Mutational review of a minibinder against a Bacillales DNA polymerase beta domain protein region

The starting design was a helical minibinder of 87 residues, with its second and third helices and the loop between them lying against the target, a DNA polymerase beta domain protein region from Bacillales. All structures and binding outcomes described here were predicted computationally, and none was measured.

Target sequence: MMSLDKNIEYRLQLIKPILQEKYNVRKIGVFGSFARGEQTGKSDIDILVEFSKPIGLDFVELKNFLEKTLGKKVDLVTVNALKPQLKEVILSEVIYQ

Starting binder sequence: SKEEEILEKLERIFKNADTPEGKKVIEFAKLAFELPYNLYVPNFDFAYEEMLEYLKKYAKSEEEAEELYNEIMKLIEELVEEYLKQQ

Modelled complex:
Amino acid sequence: MMSLDKNIEYRLQLIKPILQEKYNVRKIGVFGSFARGEQTGKSDIDILVEFSKPIGLDFVELKNFLEKTLGKKVDLVTVNALKPQLKEVILSEVIYQ
Amino acid sequence: SKEEEILEKLERIFKNADTPEGKKVIEFAKLAFELPYNLYVPNFDFAYEEMLEYLKKYAKSEEEAEELYNEIMKLIEELVEEYLKQQ
Repeated sequence: MMSLDKNIEYRLQLIKPILQEKYNVRKIGVFGSFARGEQTGKSDIDILVEFSKPIGLDFVELKNFLEKTLGKKVDLVTVNALKPQLKEVILSEVIYQ
Repeated sequence: SKEEEILEKLERIFKNADTPEGKKVIEFAKLAFELPYNLYVPNFDFAYEEMLEYLKKYAKSEEEAEELYNEIMKLIEELVEEYLKQQ
């Protein structure tokens, strides 16, 4: 059974109130290599988000905040931006926090 | 490249990202050119509205702001089309 790095889980849970209050994040999860346990030291973290209301230009600030928090490059993706042919696969593997 | 020319215009308007608004616009544009499908207009309408508002605030004229905005949106549409053709 593949599982997400406990340090990543801990850090995301720690900042969850900030994500909700400042950045309008309703749901946040990890997918891709980190969710499958196939990451390397150079892997970007693929993060899936849903917003409770539009974030606007602050989307980049959110991406930067996540990168600082996790100490790795982040590929920040919204659910609505998922390619239709990949959506089912990504949603089946995502580990929500 | 078209991306570089647009970014140079943005840096000139916002005085090399010397304002908080200019920094947000320039960084968002860079990300949109890199990941155009992820930031495609239907998902980020408010971000692009904010971009146009800031362009109008700092550009020499409303016409300059609107022309650059249209260049940006046209390029993003082209990049999205190219991305989708490769799938």

Binder residues Lys24, Phe28, Ala47, Glu50 and Tyr54 surrounded target Leu57, and Lys24 also formed a salt bridge with target Asp58. Along the same target helix, Phe59 met binder Leu31, Leu39 and Phe44, while Val60 met binder Glu27 and Phe28. Farther out, binder Phe46 lay against target Pro54, binder Tyr37 touched target Ala81, and binder Tyr83 made a hydrogen bond to target Lys83. Each mutant was compared with its parent, the best design at that point, and all mutations were in the binder.

The first mutant combined Ala47Leu with Gln87Met, and predicted affinity decreased sharply. Ala47, in the third helix, had sat against target Gly56 and Leu57, whereas the terminal Gln87 had no consistent partner. The mutant could not be placed reliably on the target, so its contacts were unknown. Leucine may have been too large for the alanine's space, although the two mutations were not separated.

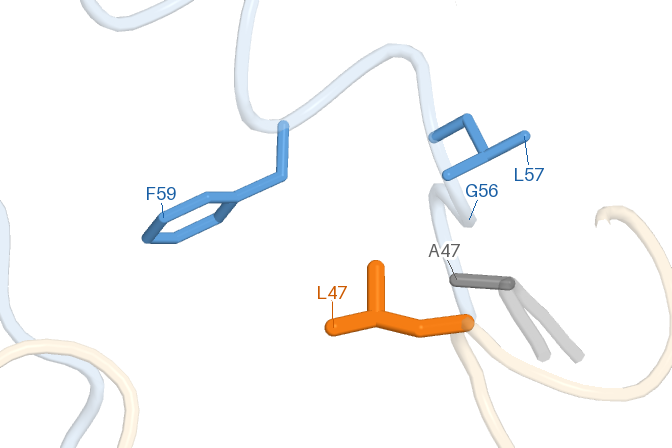
Ala47Leu beside target Gly56, Leu57 and Phe59, with the old side chain in gray, the new one in orange and target residues in blue. Throughout, dashed lines are the polar contacts of just the one model drawn; the description keeps to bonds found in a majority of the models.

Phe46Leu, also in the third helix, was predicted to be beneficial. Phenylalanine had touched only target Pro54, while leucine reached both Pro54 and Gly56. A smaller, branched hydrophobic side chain probably fitted this target loop more closely than a flat ring. This mutant became the parent.

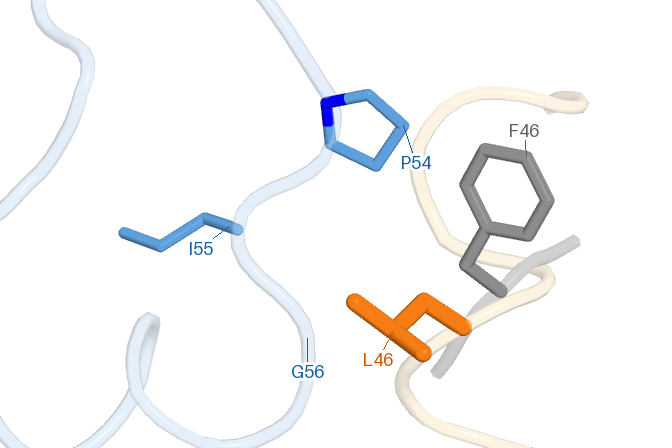
Phe46Leu with target Pro54, Ile55 and Gly56.

Leu39Phe with Gln87Met left predicted affinity essentially unchanged. In the binder's central loop, phenylalanine met target Phe59 as leucine had. At the terminus, Gln87 had come to touch target Lys83 in the new parent, and methionine gave up that contact. The added ring brought no evident advantage in this pairing, and neither mutation was kept.

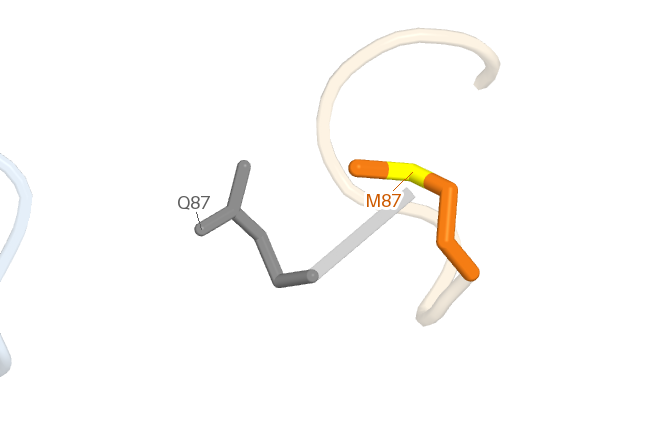
Gln87Met, with the old binder laid onto the new pose and no target residue near enough to draw.

Pairing Leu35Lys with Gln87Glu produced a predicted gain. Leu35, in the central loop, had made no lasting contact, but lysine formed a salt bridge with Asp75 on a target strand. Glu87 stayed against target Lys83 and added a salt bridge that neutral glutamine could not make. Meanwhile, binder Asn38 lost its hydrogen bonds to the backbone of target Leu76 and Thr78 and its contact with Ala81. The charge pairing presumably outweighed those losses, though neither mutation was tested alone. Both were carried forward.

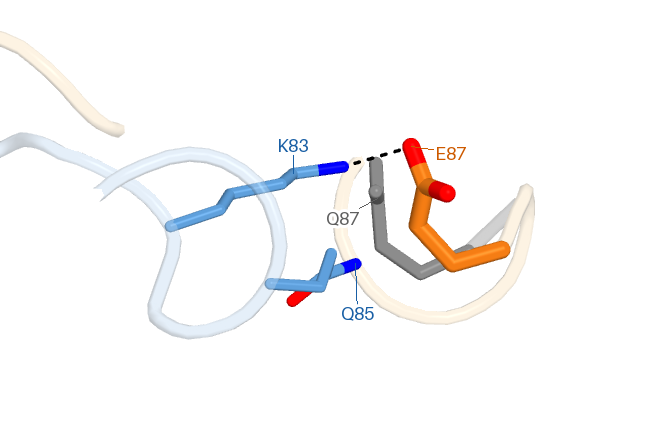
Gln87Glu near target Lys83 and Gln85, with the old binder laid onto the new pose.

With Phe44Tyr and Glu50Trp, predicted affinity was far lower. Tyr44 kept the loop's contacts with target Phe59 and Thr78 and added a hydrogen bond to Thr78. Trp50, in the third helix, lay against target Gly56 and Leu57 but lacked the glutamate's hydrogen bond to the Leu57 backbone. Backbone amides at the start of a helix often need an acceptor, which tryptophan cannot supply. That was a plausible cause, but a cost from the tyrosine could not be excluded.

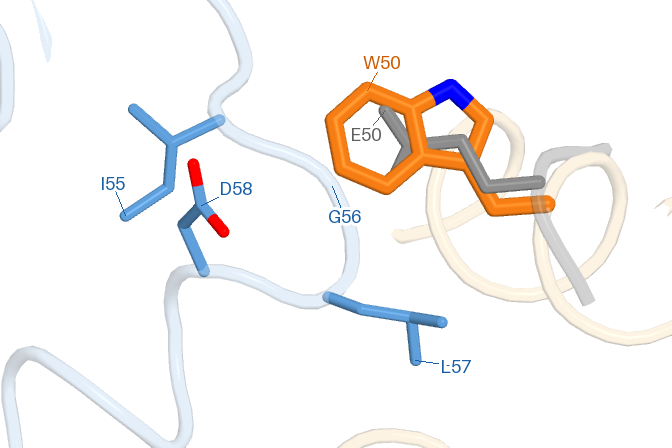
Glu50Trp with target Ile55, Gly56, Leu57 and Asp58.

Ala47Met together with Glu50Phe was predicted to be strongly deleterious. No dependable bound arrangement emerged. In the parent, both positions had met target Leu57, with alanine also against Gly56 and glutamate bonded to the backbone. Crowding at position 47, loss of the acceptor at position 50, or both could have been responsible. The parent was retained.

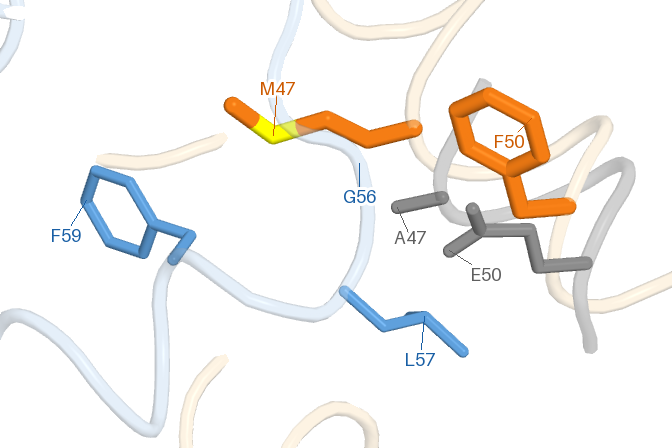
Ala47Met and Glu50Phe near target Gly56, Leu57 and Phe59.

The combination of Leu84Asp and Glu87Lys was predicted to be neutral. Leu84, in the fourth helix, had only grazed target Lys83, and neither new side chain held a contact. The salt bridge from position 87 to Lys83 disappeared, as did a contact between binder Asn43 and target Asn80. Tolerance of a charge reversal suggested that the terminal salt bridge contributed little. Neither mutation was adopted.

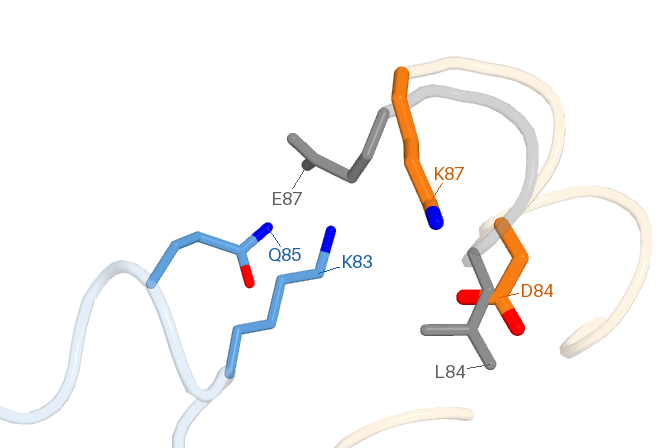
Glu87Lys and Leu84Asp with target Lys83 and Gln85.

Tyr37Val was predicted to diminish binding. From the central loop, tyrosine had reached target Ala81 and Lys83, whereas valine made only glancing contact with Ala81. Its short reach may have mattered, or its branching close to the backbone may have suited the loop poorly. Tyr37 stayed.

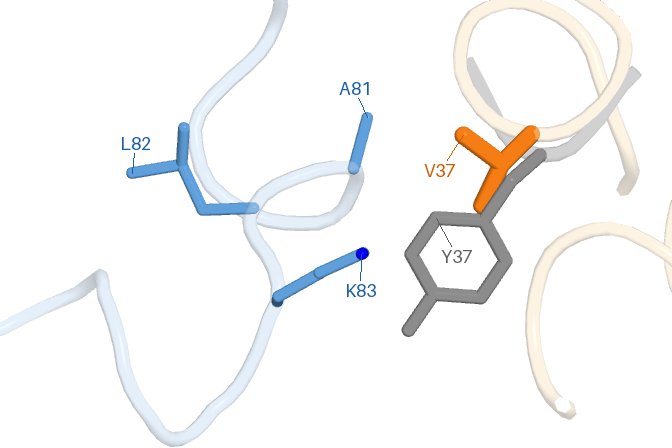
Tyr37Val beside target Ala81, Leu82 and Lys83.

When Asn43Glu was combined with Glu50Gln, predicted affinity increased. Asn43 had simply touched target Asn80, and the longer glutamate added a hydrogen bond to it. Nearby in the loop, binder Val41 gained contact with target Ala81. Gln50 preserved both the contact with target Leu57 and the bond to its backbone, consistent with a neutral amide serving as the acceptor. The visible changes lay around position 43, but the pair shared the credit, and both entered the parent.

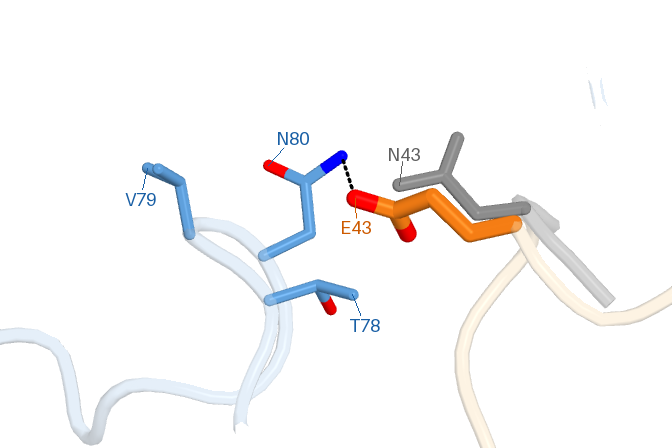
Asn43Glu with target Thr78, Val79 and Asn80.

Glu87Asp made no appreciable difference to predicted affinity. Aspartate kept the negative charge but, being shorter, no longer engaged target Lys83. The hydrogen bond from binder Tyr83 to that lysine was also lost. Exposed polar interactions compete with water, which may explain why these were dispensable. The parent kept Glu87.

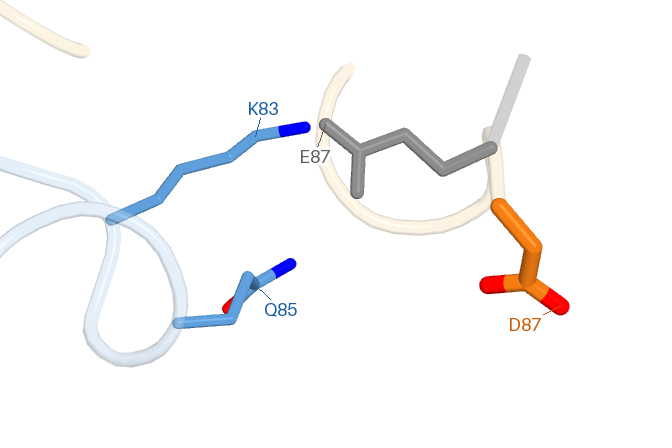
Glu87Asp near target Lys83 and Gln85.

In the second helix, Leu31Asp was predicted to be neutral. Leucine had rested against target Phe59 and Lys63, and aspartate exchanged that packing for a salt bridge with Lys63. Elsewhere, target Lys83 lost its hydrogen bond from binder Tyr83 and its salt bridge with binder Glu87. The new charge pair may have offset the missing hydrophobic contact, but the mutation was not carried forward.

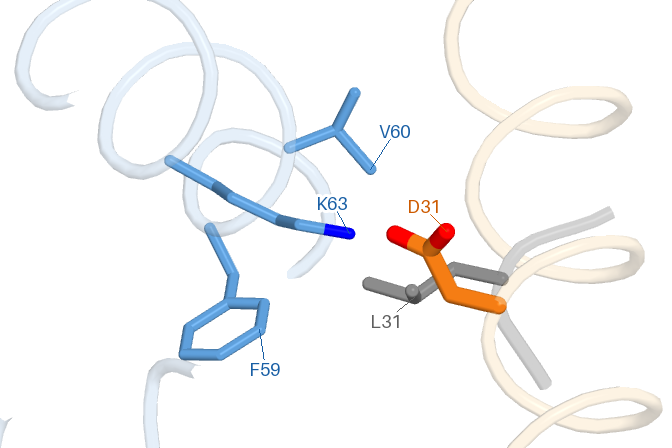
Leu31Asp with target Phe59, Val60 and Lys63.

The adjacent loop mutations Asn38Ile and Leu39Tyr gave a large predicted loss. In this parent Asn38 had made a hydrogen bond to target Asp75, and isoleucine touched target Ala81 instead. Tyr39 remained against target Phe59, but binder Leu31 lost its contact with that ring, and binder Lys35 no longer lay closely against Asp75. The spread of these changes suggested a disturbed loop, whether from the branched isoleucine, the tyrosine hydroxyl near a hydrophobic surface, or both.

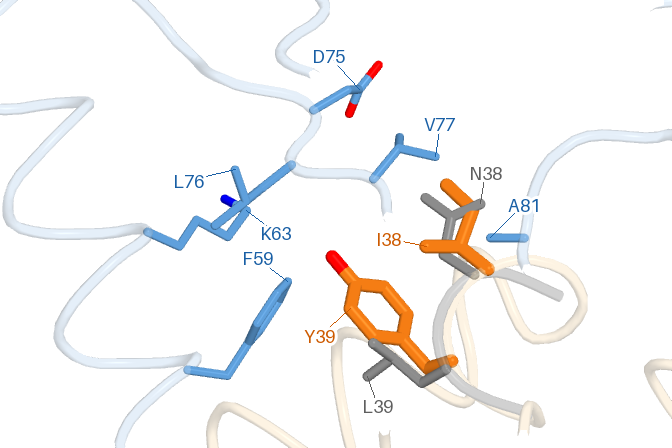
Asn38Ile and Leu39Tyr among target Phe59, Lys63, Asp75, Leu76, Val77 and Ala81.

Glu43Ala lowered predicted affinity. Alanine made neither the hydrogen bond nor the close contact that glutamate had made with target Asn80, and binder Glu87 also lost its packing against target Lys83. As a single mutation, it supported a contribution from the glutamate side chain, perhaps through Asn80 or through the shape of the loop. Glu43 was retained.

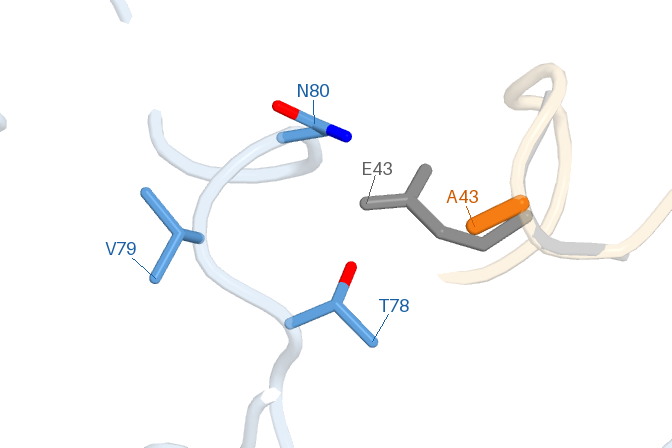
Glu43Ala beside target Thr78, Val79 and Asn80.

For Glu43His with Ala47Thr, predicted affinity was much lower. Histidine left target Asn80 and lay against target Phe51 and Pro54. Threonine kept the alanine's contacts with target Gly56 and Leu57 and added a hydrogen bond to the Gly56 backbone, which did not rescue the pair. Every larger residue tried at position 47 had accompanied a large predicted loss, suggesting a tight space, although each came with a second mutation.

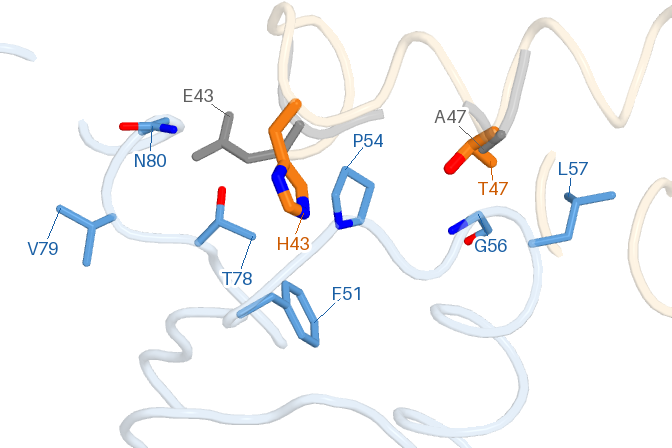
Glu43His and Ala47Thr with target Phe51, Pro54, Gly56, Leu57 and Asn80.

Asn38Ala and Val41Asp together left predicted affinity about level with the parent's. Ala38 gave up the hydrogen bond to target Asp75 and only brushed Ala81. Val41 had lain against target Asn80 and Ala81, while aspartate scarcely reached Asn80. Binder Leu39 also lost target Phe59, and binder Glu43 lost its interactions with Asn80. The contacts did not explain this tolerance, which cautioned against treating the Asn80 hydrogen bond as essential. The parent was unchanged.

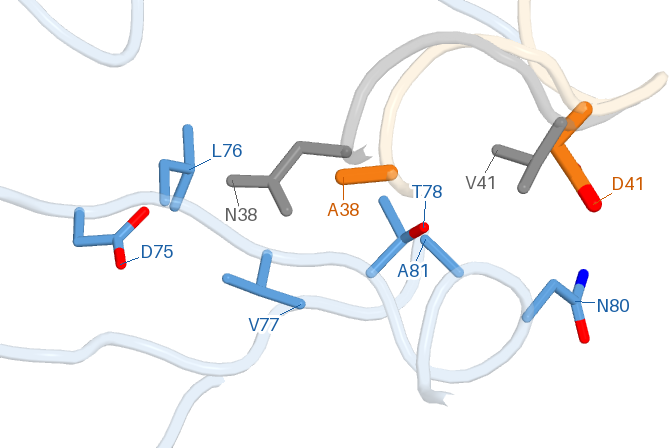
Val41Asp and Asn38Ala near target Asp75, Leu76, Val77, Thr78, Asn80 and Ala81.

Glu27Val with Tyr37Leu brought neither a predicted gain nor a loss. In the second helix, valine kept the contact with target Val60 but lost the glutamate's hydrogen bond to target Asn64. Leu37 lost target Lys83 and only skimmed Ala81, and binder Leu31 parted from target Phe59. Since valine at position 37 had shed similar contacts, those alone could not account for its predicted cost. Leucine may have suited the loop better, or Val27 may have compensated. Neither was kept.

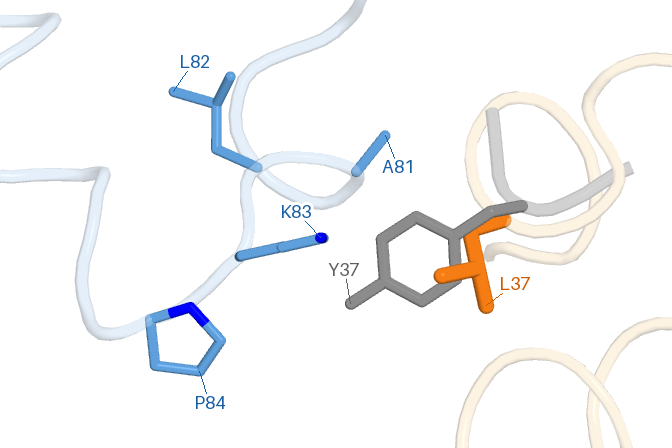
Tyr37Leu with target Ala81, Leu82, Lys83 and Pro84.

Tyr54Met, in the third helix, had little effect on predicted affinity. Tyrosine had touched target Leu57, whereas methionine found no regular partner, and binder Tyr83 lost its hydrogen bond to target Lys83. The other binder residues around Leu57 probably covered it adequately. The parent retained Tyr54.

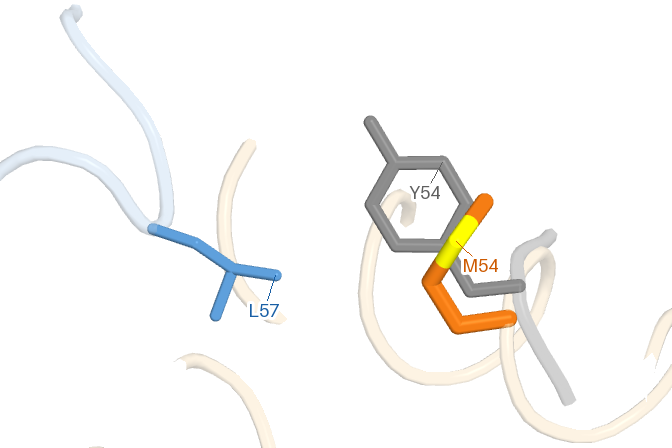
Tyr54Met beside target Leu57.

Glu87Tyr was predicted to be neutral. Tyrosine stayed against target Lys83 and replaced the salt bridge with a hydrogen bond. This agreed with the other signs of a permissive terminus, and the mutation was not adopted.

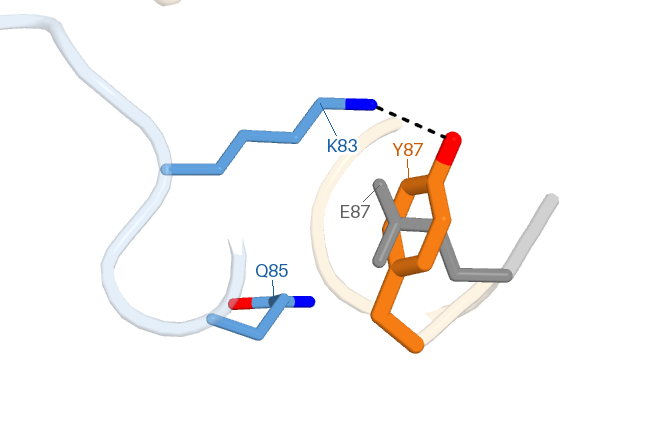
Glu87Tyr with target Lys83 and Gln85.

The best design overall carried Leu35Lys, Asn43Glu, Phe46Leu, Glu50Gln and Gln87Glu. Its predicted affinity was far higher than that of the starting design, and its interface was modelled with confidence.

Final binder sequence: SKEEEILEKLERIFKNADTPEGKKVIEFAKLAFEKPYNLYVPEFDLAYEQMLEYLKKYAKSEEEAEELYNEIMKLIEELVEEYLKQE

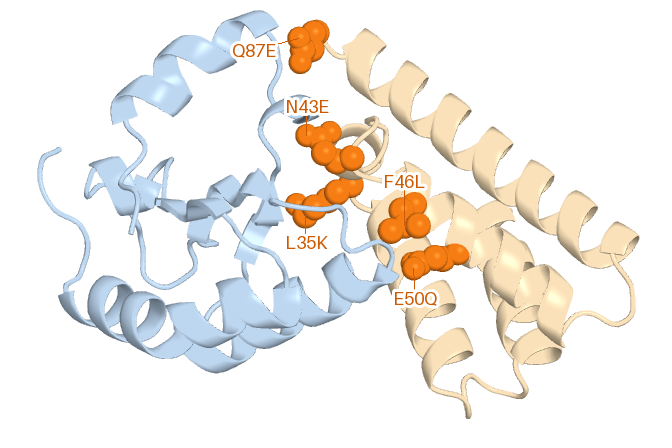
The whole final complex, with the target in pale blue, the binder in pale orange and the side chains that differ from the start as orange spheres.

Taken together, the predictions favored a close, largely hydrophobic fit over target Pro54, Gly56, Leu57, Phe59 and Val60. On the binder, that meant leucine over phenylalanine at position 46, a small alanine at 47, and an acceptor such as glutamine or glutamate at 50 for the target's Leu57 backbone. Binder Phe28, Leu39 and Phe44 supplied further hydrophobic contact, though Phe28 was never varied. Around this patch, the favored design placed lysine at 35 opposite target Asp75, glutamate at 43 near target Asn80, and tyrosine at 37 against target Ala81.

Binder positions 31, 54 and 87 accepted changes at little predicted cost, and polar bonds to target Lys83 appeared dispensable. The predictions disfavored valine at 37 and alanine at 43. On the evidence of paired mutations, they also argued for avoiding larger residues at 47, aromatic residues at 50, and isoleucine at 38 combined with tyrosine at 39.